# A nanobody against a phage protein

A tyrosine set in a strand stands out among the helical and loop residues around it on the phage protein that served as the target.

Target sequence: MTAAVGFPDAEQVAENLLADLGYACKWLPDDLEANLPVLLVTRIGGTDDGVTDRAEVQVDVWHVDRPQAWALASKVRDRINVLASGGDVAGVWVDHARVLVAGQQIPTENPDDRRVVQTVRIDMRPPL

Starting nanobody: EVQLVESGGGLVQAGGSLRLSCVASGITISNALMAWYRQPPGNERDWVATISKKRINYADSVKGRFTVSRDNAKNTLYLQMNSLEPEDTATYYCWDVKNKIWGQGTLVTVSS

Modelled complex:
Amino acid sequence: MTAAVGFPDAEQVAENLLADLGYACKWLPDDLEANLPVLLVTRIGGTDDGVTDRAEVQVDVWHVDRPQAWALASKVRDRINVLASGGDVAGVWVDHARVLVAGQQIPTENPDDRRVVQTVRIDMRPPL
Amino acid sequence: EVQLVESGGGLVQAGGSLRLSCVASGITISNALMAWYRQPPGNERDWVATISKKRINYADSVKGRFTVSRDNAKNTLYLQMNSLEPEDTATYYCWDVKNKIWGQGTLVTVSS
């Protein structure tokens, strides 16, 4: 029985990377307002080639008003950019990370101007 | 019908402390999402701190020096400001995020 451990959980890595910026989570809490600022991480795509997992993770941030939501999104971008040449996240080595889609507020019928969305790429290999 | 009244501002020397109060009426503050903002002279309002039911968060510039709390019995939000610096000079406002209500503000002046 060889190691059954595949690639690190990209959502868990993103959650750990952002945990000190607010309530980082993989699913929204029942009461969003009670937990602000909130950072929701969701793997939306990406592929692996058997050696490196190139995860695409959406990061949604909510804060108390629009300027603070954009400021929080900027902190997320800066944190991701620190990993451009690789780095450790809570014991998991990230080979590379970058922003794929810069922060934006996505128009819908019920837009929330306190929400900013980004998509990031996180590249990881199986642990040793 | 929601009203917020700040008080406790004044002149203080650098390194000193002040406690601001925000008395709320028309809302029960115990679980409300409330915030402190400040407006330095000639500048826009800047976020200082947020208190929700479960979390308190601070702007980096005040973290470790300012503390938010609330007294549910008095329906009052507090901002304890320690180690004040001249750049903390501003009019301080409490903000009810849900109802979009500002208080009138209270002026804090920190002299060197």

Numbering runs sequentially along each chain, rather than by an antibody scheme, and all edits were made in the binder. Every structure and binding effect here was computed, and only experiment could confirm them.

## Asparagine in place of Lys54

The starting design, which served as the current lead, had no reliable pose, so Lys54 in CDR2 had no known partners. Against it, asparagine was predicted to leave binding about unchanged. The pose remained uncertain, and the edit was dropped.

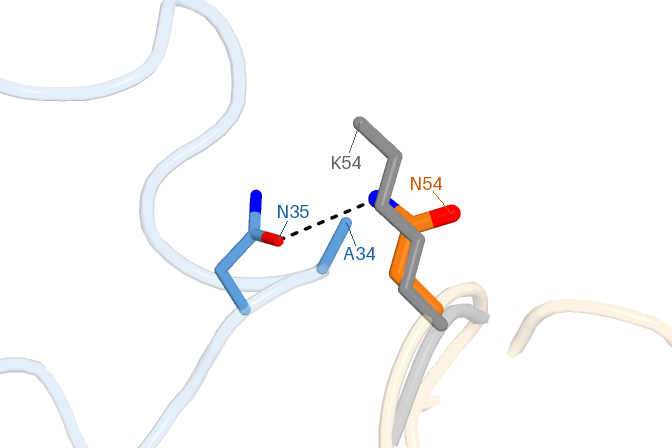
Asparagine in place of Lys54 near target Ala34 and Asn35, with the old side chain gray, the new one orange and target residues blue. Throughout, dashed lines are the polar contacts of just the one model drawn; only those that persist from model to model count as bonds in the text.

## Isoleucine in place of Leu33, aspartate in place of Ser52

These edits reshaped a hydrophobic side chain in CDR1 and put a negative charge in CDR2, at positions without assignable contacts. Swapped into the current lead, they impaired predicted binding. No dependable pose emerged to explain why.

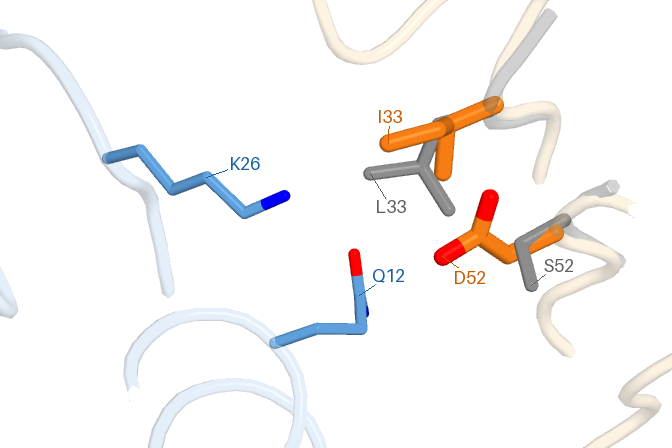
Isoleucine in place of Leu33 and aspartate in place of Ser52, with target Gln12 and Lys26.

## Lysine in place of Leu33, tyrosine in place of Arg55

This variant added a positive charge to CDR1 and removed one from CDR2, again where contacts were unknown. The computed result was a setback. Its placement was also unresolved, so neither edit could be singled out.

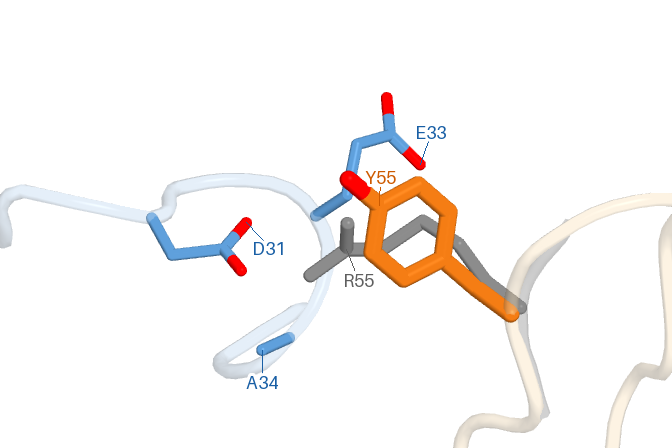
Tyrosine in place of Arg55, with target Asp31, Glu33 and Ala34.

## Leucine in place of Thr50, arginine in place of Lys54

Neither original CDR2 residue had established partners. Together, the edits tightened the binder's predicted hold on the target, and this variant became the current lead.

A defined pose appeared. Leu50 rested against target Leu36 and Val64, while Arg54 lay against target Asn35 and formed a backbone-to-backbone hydrogen bond with target Ala34. Burying leucine against two aliphatic side chains plausibly anchored the binder, although the pair of edits shared the credit.

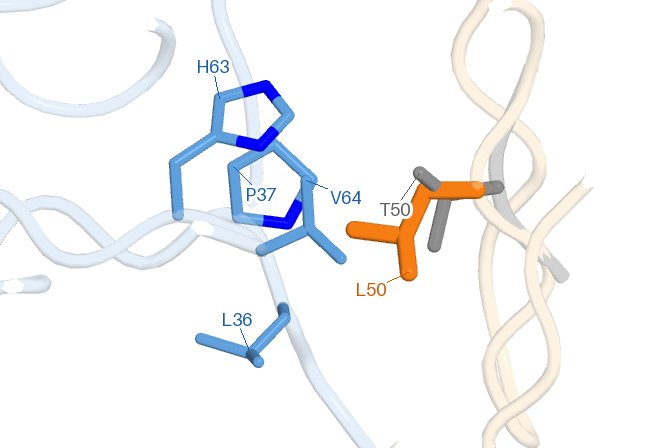
Leucine in place of Thr50, with target Leu36, Pro37, His63 and Val64.

## Methionine in place of Ser52, aspartate in place of Arg55

Ser52 had hydrogen-bonded to the target backbone at Ala34 and Leu36. Arg55 had bonded to the backbone of target Gly22 and touched target Tyr23. Against the current lead, the variant was predicted to be a far poorer binder.

The pose was no longer reliable. Methionine lacks serine's hydroxyl, and aspartate lacks arginine's reach and donor groups, so either edit could have broken the attachment to the target backbone.

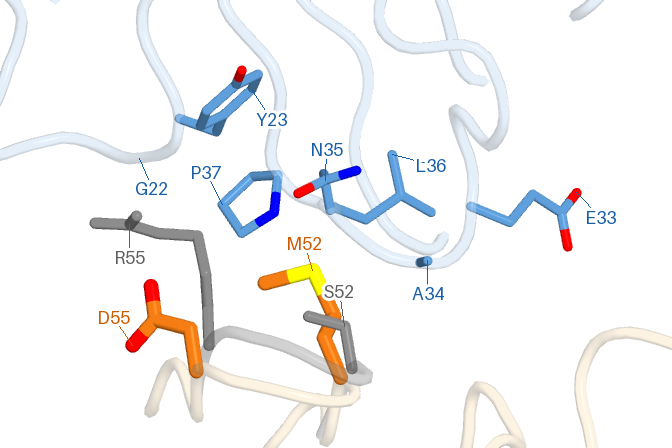
Methionine in place of Ser52 and aspartate in place of Arg55, overlaid on the earlier pose beside target Gly22, Tyr23 and Glu33 through Pro37.

## Phenylalanine in place of Leu33

The binder's Leu33 had nestled against target Glu33 and Leu36. Introduced into the current lead, phenylalanine severely impaired modelled binding. No credible pose remained, suggesting that a rigid aromatic ring was too large for this space.

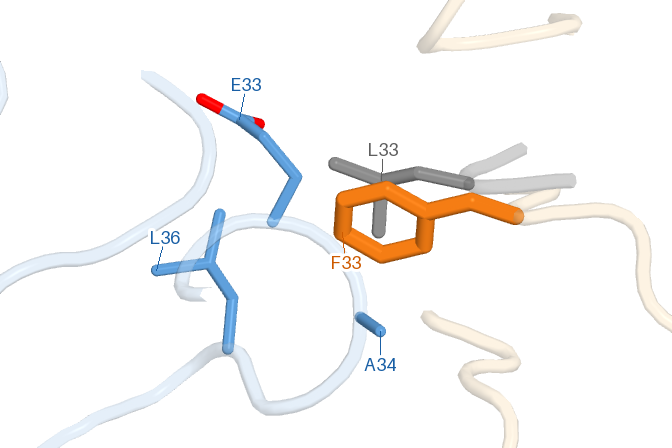
Phenylalanine in place of Leu33, with target Glu33, Ala34 and Leu36.

## Tyrosine in place of Leu50, methionine in place of Arg55

Leu50 had covered target Leu36 and Val64, and Arg55 had engaged target Gly22 and Tyr23. In sum, the prediction was a major setback, with no settled pose. Tyrosine may have crowded the hydrophobic patch, and methionine could not supply arginine's hydrogen bond, but their effects were not separated.

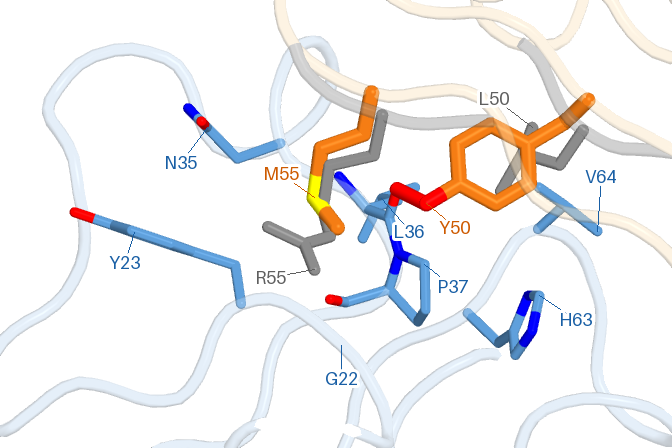
Tyrosine in place of Leu50 and methionine in place of Arg55, with target residues including Gly22, Tyr23, Leu36 and Val64.

## Proline in place of Leu33, threonine in place of Ser52

Leu33 had touched target Glu33 and Leu36, while Ser52 had bonded to the backbone of target Ala34 and Leu36. The edits left the predicted hold much tighter, and both were carried forward in the current lead.

Pro33 kept only the contact with target Glu33, and Thr52 kept the bond to target Ala34. Elsewhere, binder Tyr37 met target Asp65, binder Val97 met target Glu33, and binder Lys98 formed a salt bridge with target Asp31. Binder residues 53 and 54 lost their backbone bonds to target Ala34, and Arg55 left target Tyr23. The compact, conformationally restricted pair may have let the binder reseat itself and bring CDR3 into play.

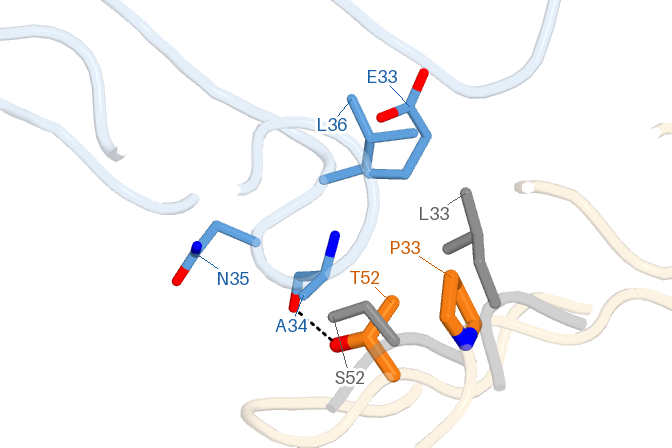
Proline in place of Leu33 and threonine in place of Ser52, with target Glu33, Ala34, Asn35 and Leu36.

## Histidine in place of Pro33

Pro33 had leaned on target Glu33. Against the current lead, histidine was predicted to make a much poorer binder.

His33 touched both Glu33 and Ala34 of the target, and binder Arg55 reached target Asn35, but the Val97 contact and the Lys98 salt bridge disappeared. The larger ring probably held CDR3 away from the target.

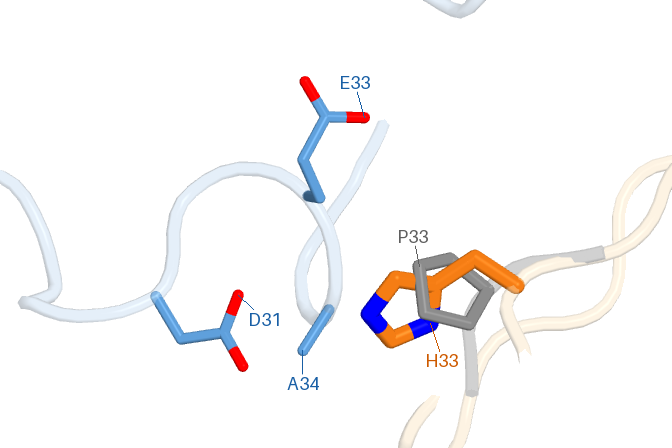
Histidine in place of Pro33, with target Asp31, Glu33 and Ala34.

## Serine in place of Thr52

Thr52 had lain against target Ala34 and bonded to its backbone. Restoring serine in the current lead sharply impaired computed binding.

Ser52 bonded to the backbone of target Leu36 instead, and binder Lys53 regained its backbone bond with target Ala34. This reversal isolated threonine's value alongside Pro33: its methyl group probably aided packing and oriented the hydroxyl.

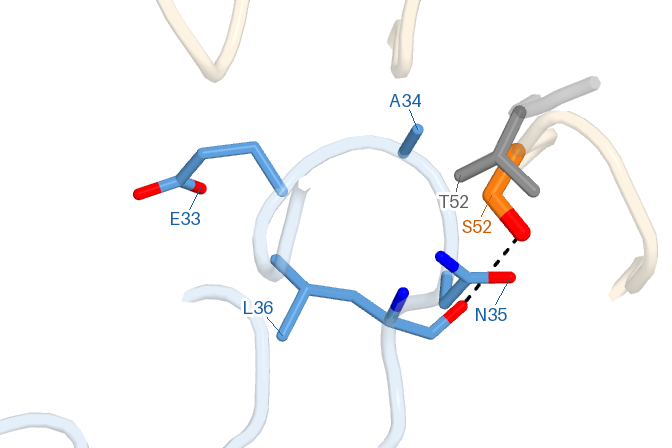
Serine in place of Thr52, with target Glu33, Ala34, Asn35 and Leu36.

## Tryptophan in place of Arg55

In the current lead, Arg55 had touched only target Gly22. The predicted verdict on tryptophan was a neutral change, and arginine was retained.

Trp55 spread across target Gly22, Tyr23, Leu36 and Pro37 and bonded to the Leu36 backbone, while binder Asn57 lost contact with target Pro37. The position evidently had room for bulk, but broader contact brought no net gain.

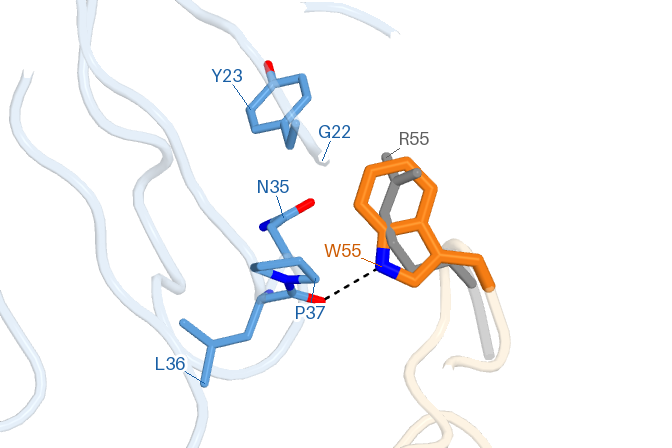
Tryptophan in place of Arg55, with target Gly22, Tyr23, Asn35, Leu36 and Pro37.

## Valine in place of Ala35

Ala35, in CDR1, had only grazed target Val64. Valine left the modelled hold far looser than that of the current lead.

Val35 made fuller contact with target Val64, and binder Lys98 gained one with target Glu33. These additions did not explain the loss, although a branched side chain may have strained an already close fit.

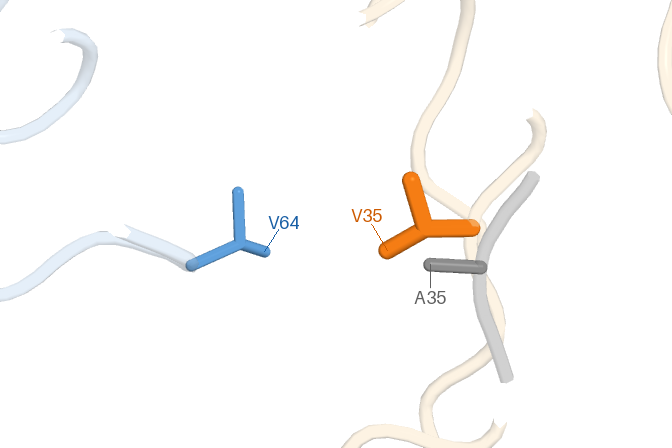
Valine in place of Ala35, with target Val64.

## Threonine in place of Leu50

Leu50 had bridged target Leu36 and Val64. Against the current lead, the return to threonine was predicted to give a far weaker binder. The pose became uncertain, supporting the inference that this patch needed leucine's length and nonpolar surface.

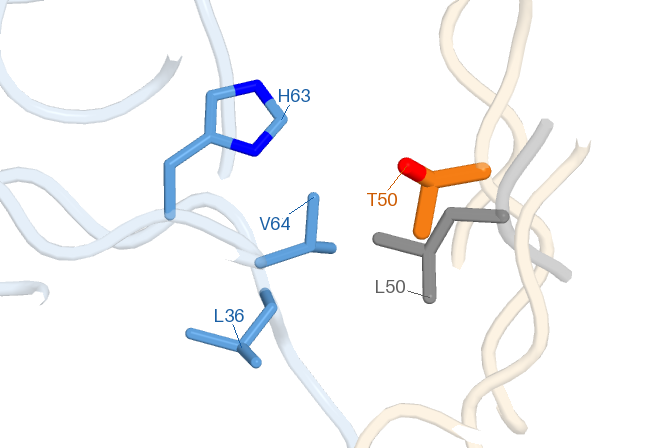
Threonine in place of Leu50, with target Leu36, His63 and Val64.

## Lysine in place of Pro33

Pro33 had sat against target Glu33, an acidic residue. Placed in the current lead, lysine greatly impaired predicted binding and left no trustworthy pose. As with phenylalanine and histidine, size probably counted against it, outweighing any attraction between the charges.

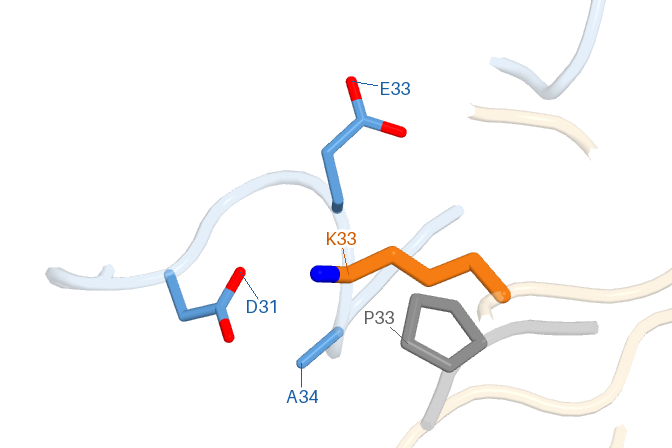
Lysine in place of Pro33, with target Asp31, Glu33 and Ala34.

## Tyrosine in place of Arg55, glutamate in place of Lys98

Arg55 had touched target Gly22, and Lys98 in CDR3 had paired with target Asp31. The computed outcome was a setback.

Tyr55 bonded to the backbone of target Gly22 and contacted target Tyr23, while binder Thr52 gained a contact with target Leu36. Glu98 lay against target Glu33, close to the like charge of target Asp31. Since position 55 had tolerated tryptophan, repulsion in place of a salt bridge was the likelier cause, though it was not tested alone.

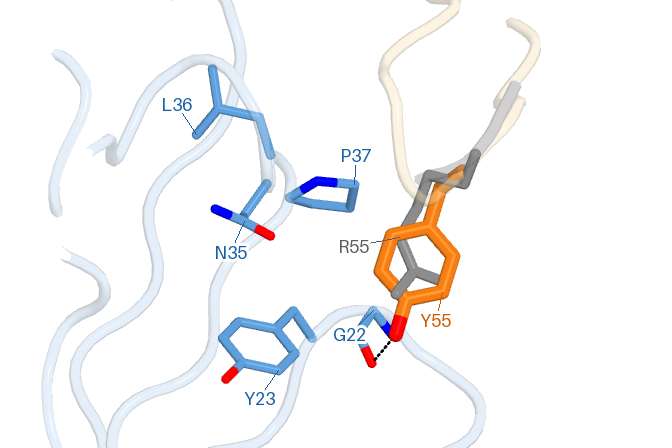
Tyrosine in place of Arg55, with target Gly22, Tyr23, Asn35, Leu36 and Pro37.

## Serine in place of Asn57

Asn57, in CDR2, had rested on target Pro37. Serine left the predicted hold tighter, and the variant became the current lead.

Ser57 scarcely reached target Pro37, so its contacts did not account for the gain. A smaller side chain may have let neighbouring residues settle.

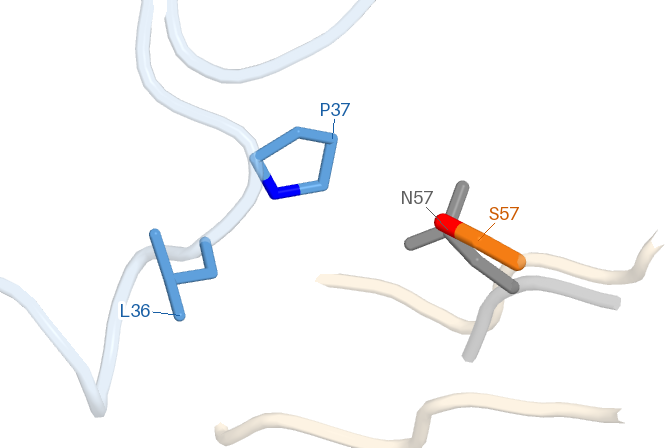
Serine in place of Asn57, with target Leu36 and Pro37.

## The resulting design

The best design carried Pro33, Leu50, Thr52, Arg54 and Ser57. It was predicted to bind far better than the start, although its modelled interface was only moderately certain.

Final sequence: EVQLVESGGGLVQAGGSLRLSCVASGITISNAPMAWYRQPPGNERDWVALITKRRISYADSVKGRFTVSRDNAKNTLYLQMNSLEPEDTATYYCWDVKNKIWGQGTLVTVSS

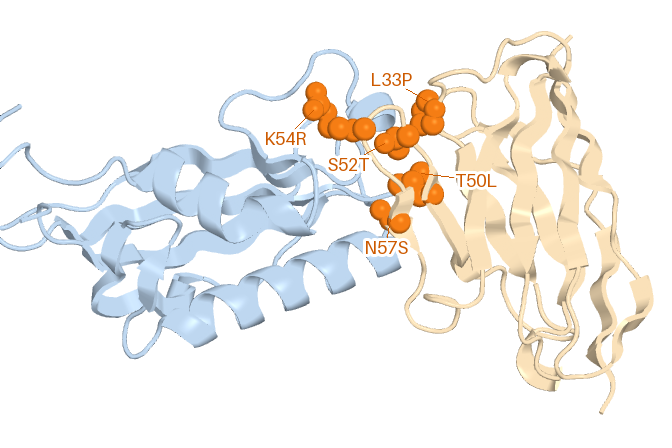
The whole final complex, with the target pale blue, the binder pale orange and side chains that differ from the start as orange spheres.

## What the target asked of a binder

The predictions favored a hydrophobic centre, with binder Leu50 on target Leu36 and Val64. Framework residues flanked it, Trp47 meeting target His63, Val64 and Gln68, and Tyr37 hydrogen-bonding to target Asp65. Compact side chains suited the surrounding binder positions: proline at 33 against target Glu33, threonine at 52 against target Ala34, alanine at 35 and serine at 57.

In CDR3, Val97 touched target Glu33 and Val64, and a positive charge at 98 complemented target Asp31. In CDR2, Arg54 bonded to target Asn35 and Arg55 to the backbone of target Gly22, though arginine's advantage at 54 was never isolated and 55 also accepted tryptophan.

The predictions disfavored aromatic residues or lysine at binder position 33, valine at 35, threonine at 50, serine at 52 and, less certainly, an acidic side chain at 98. They rewarded a close fit more consistently than additional contact.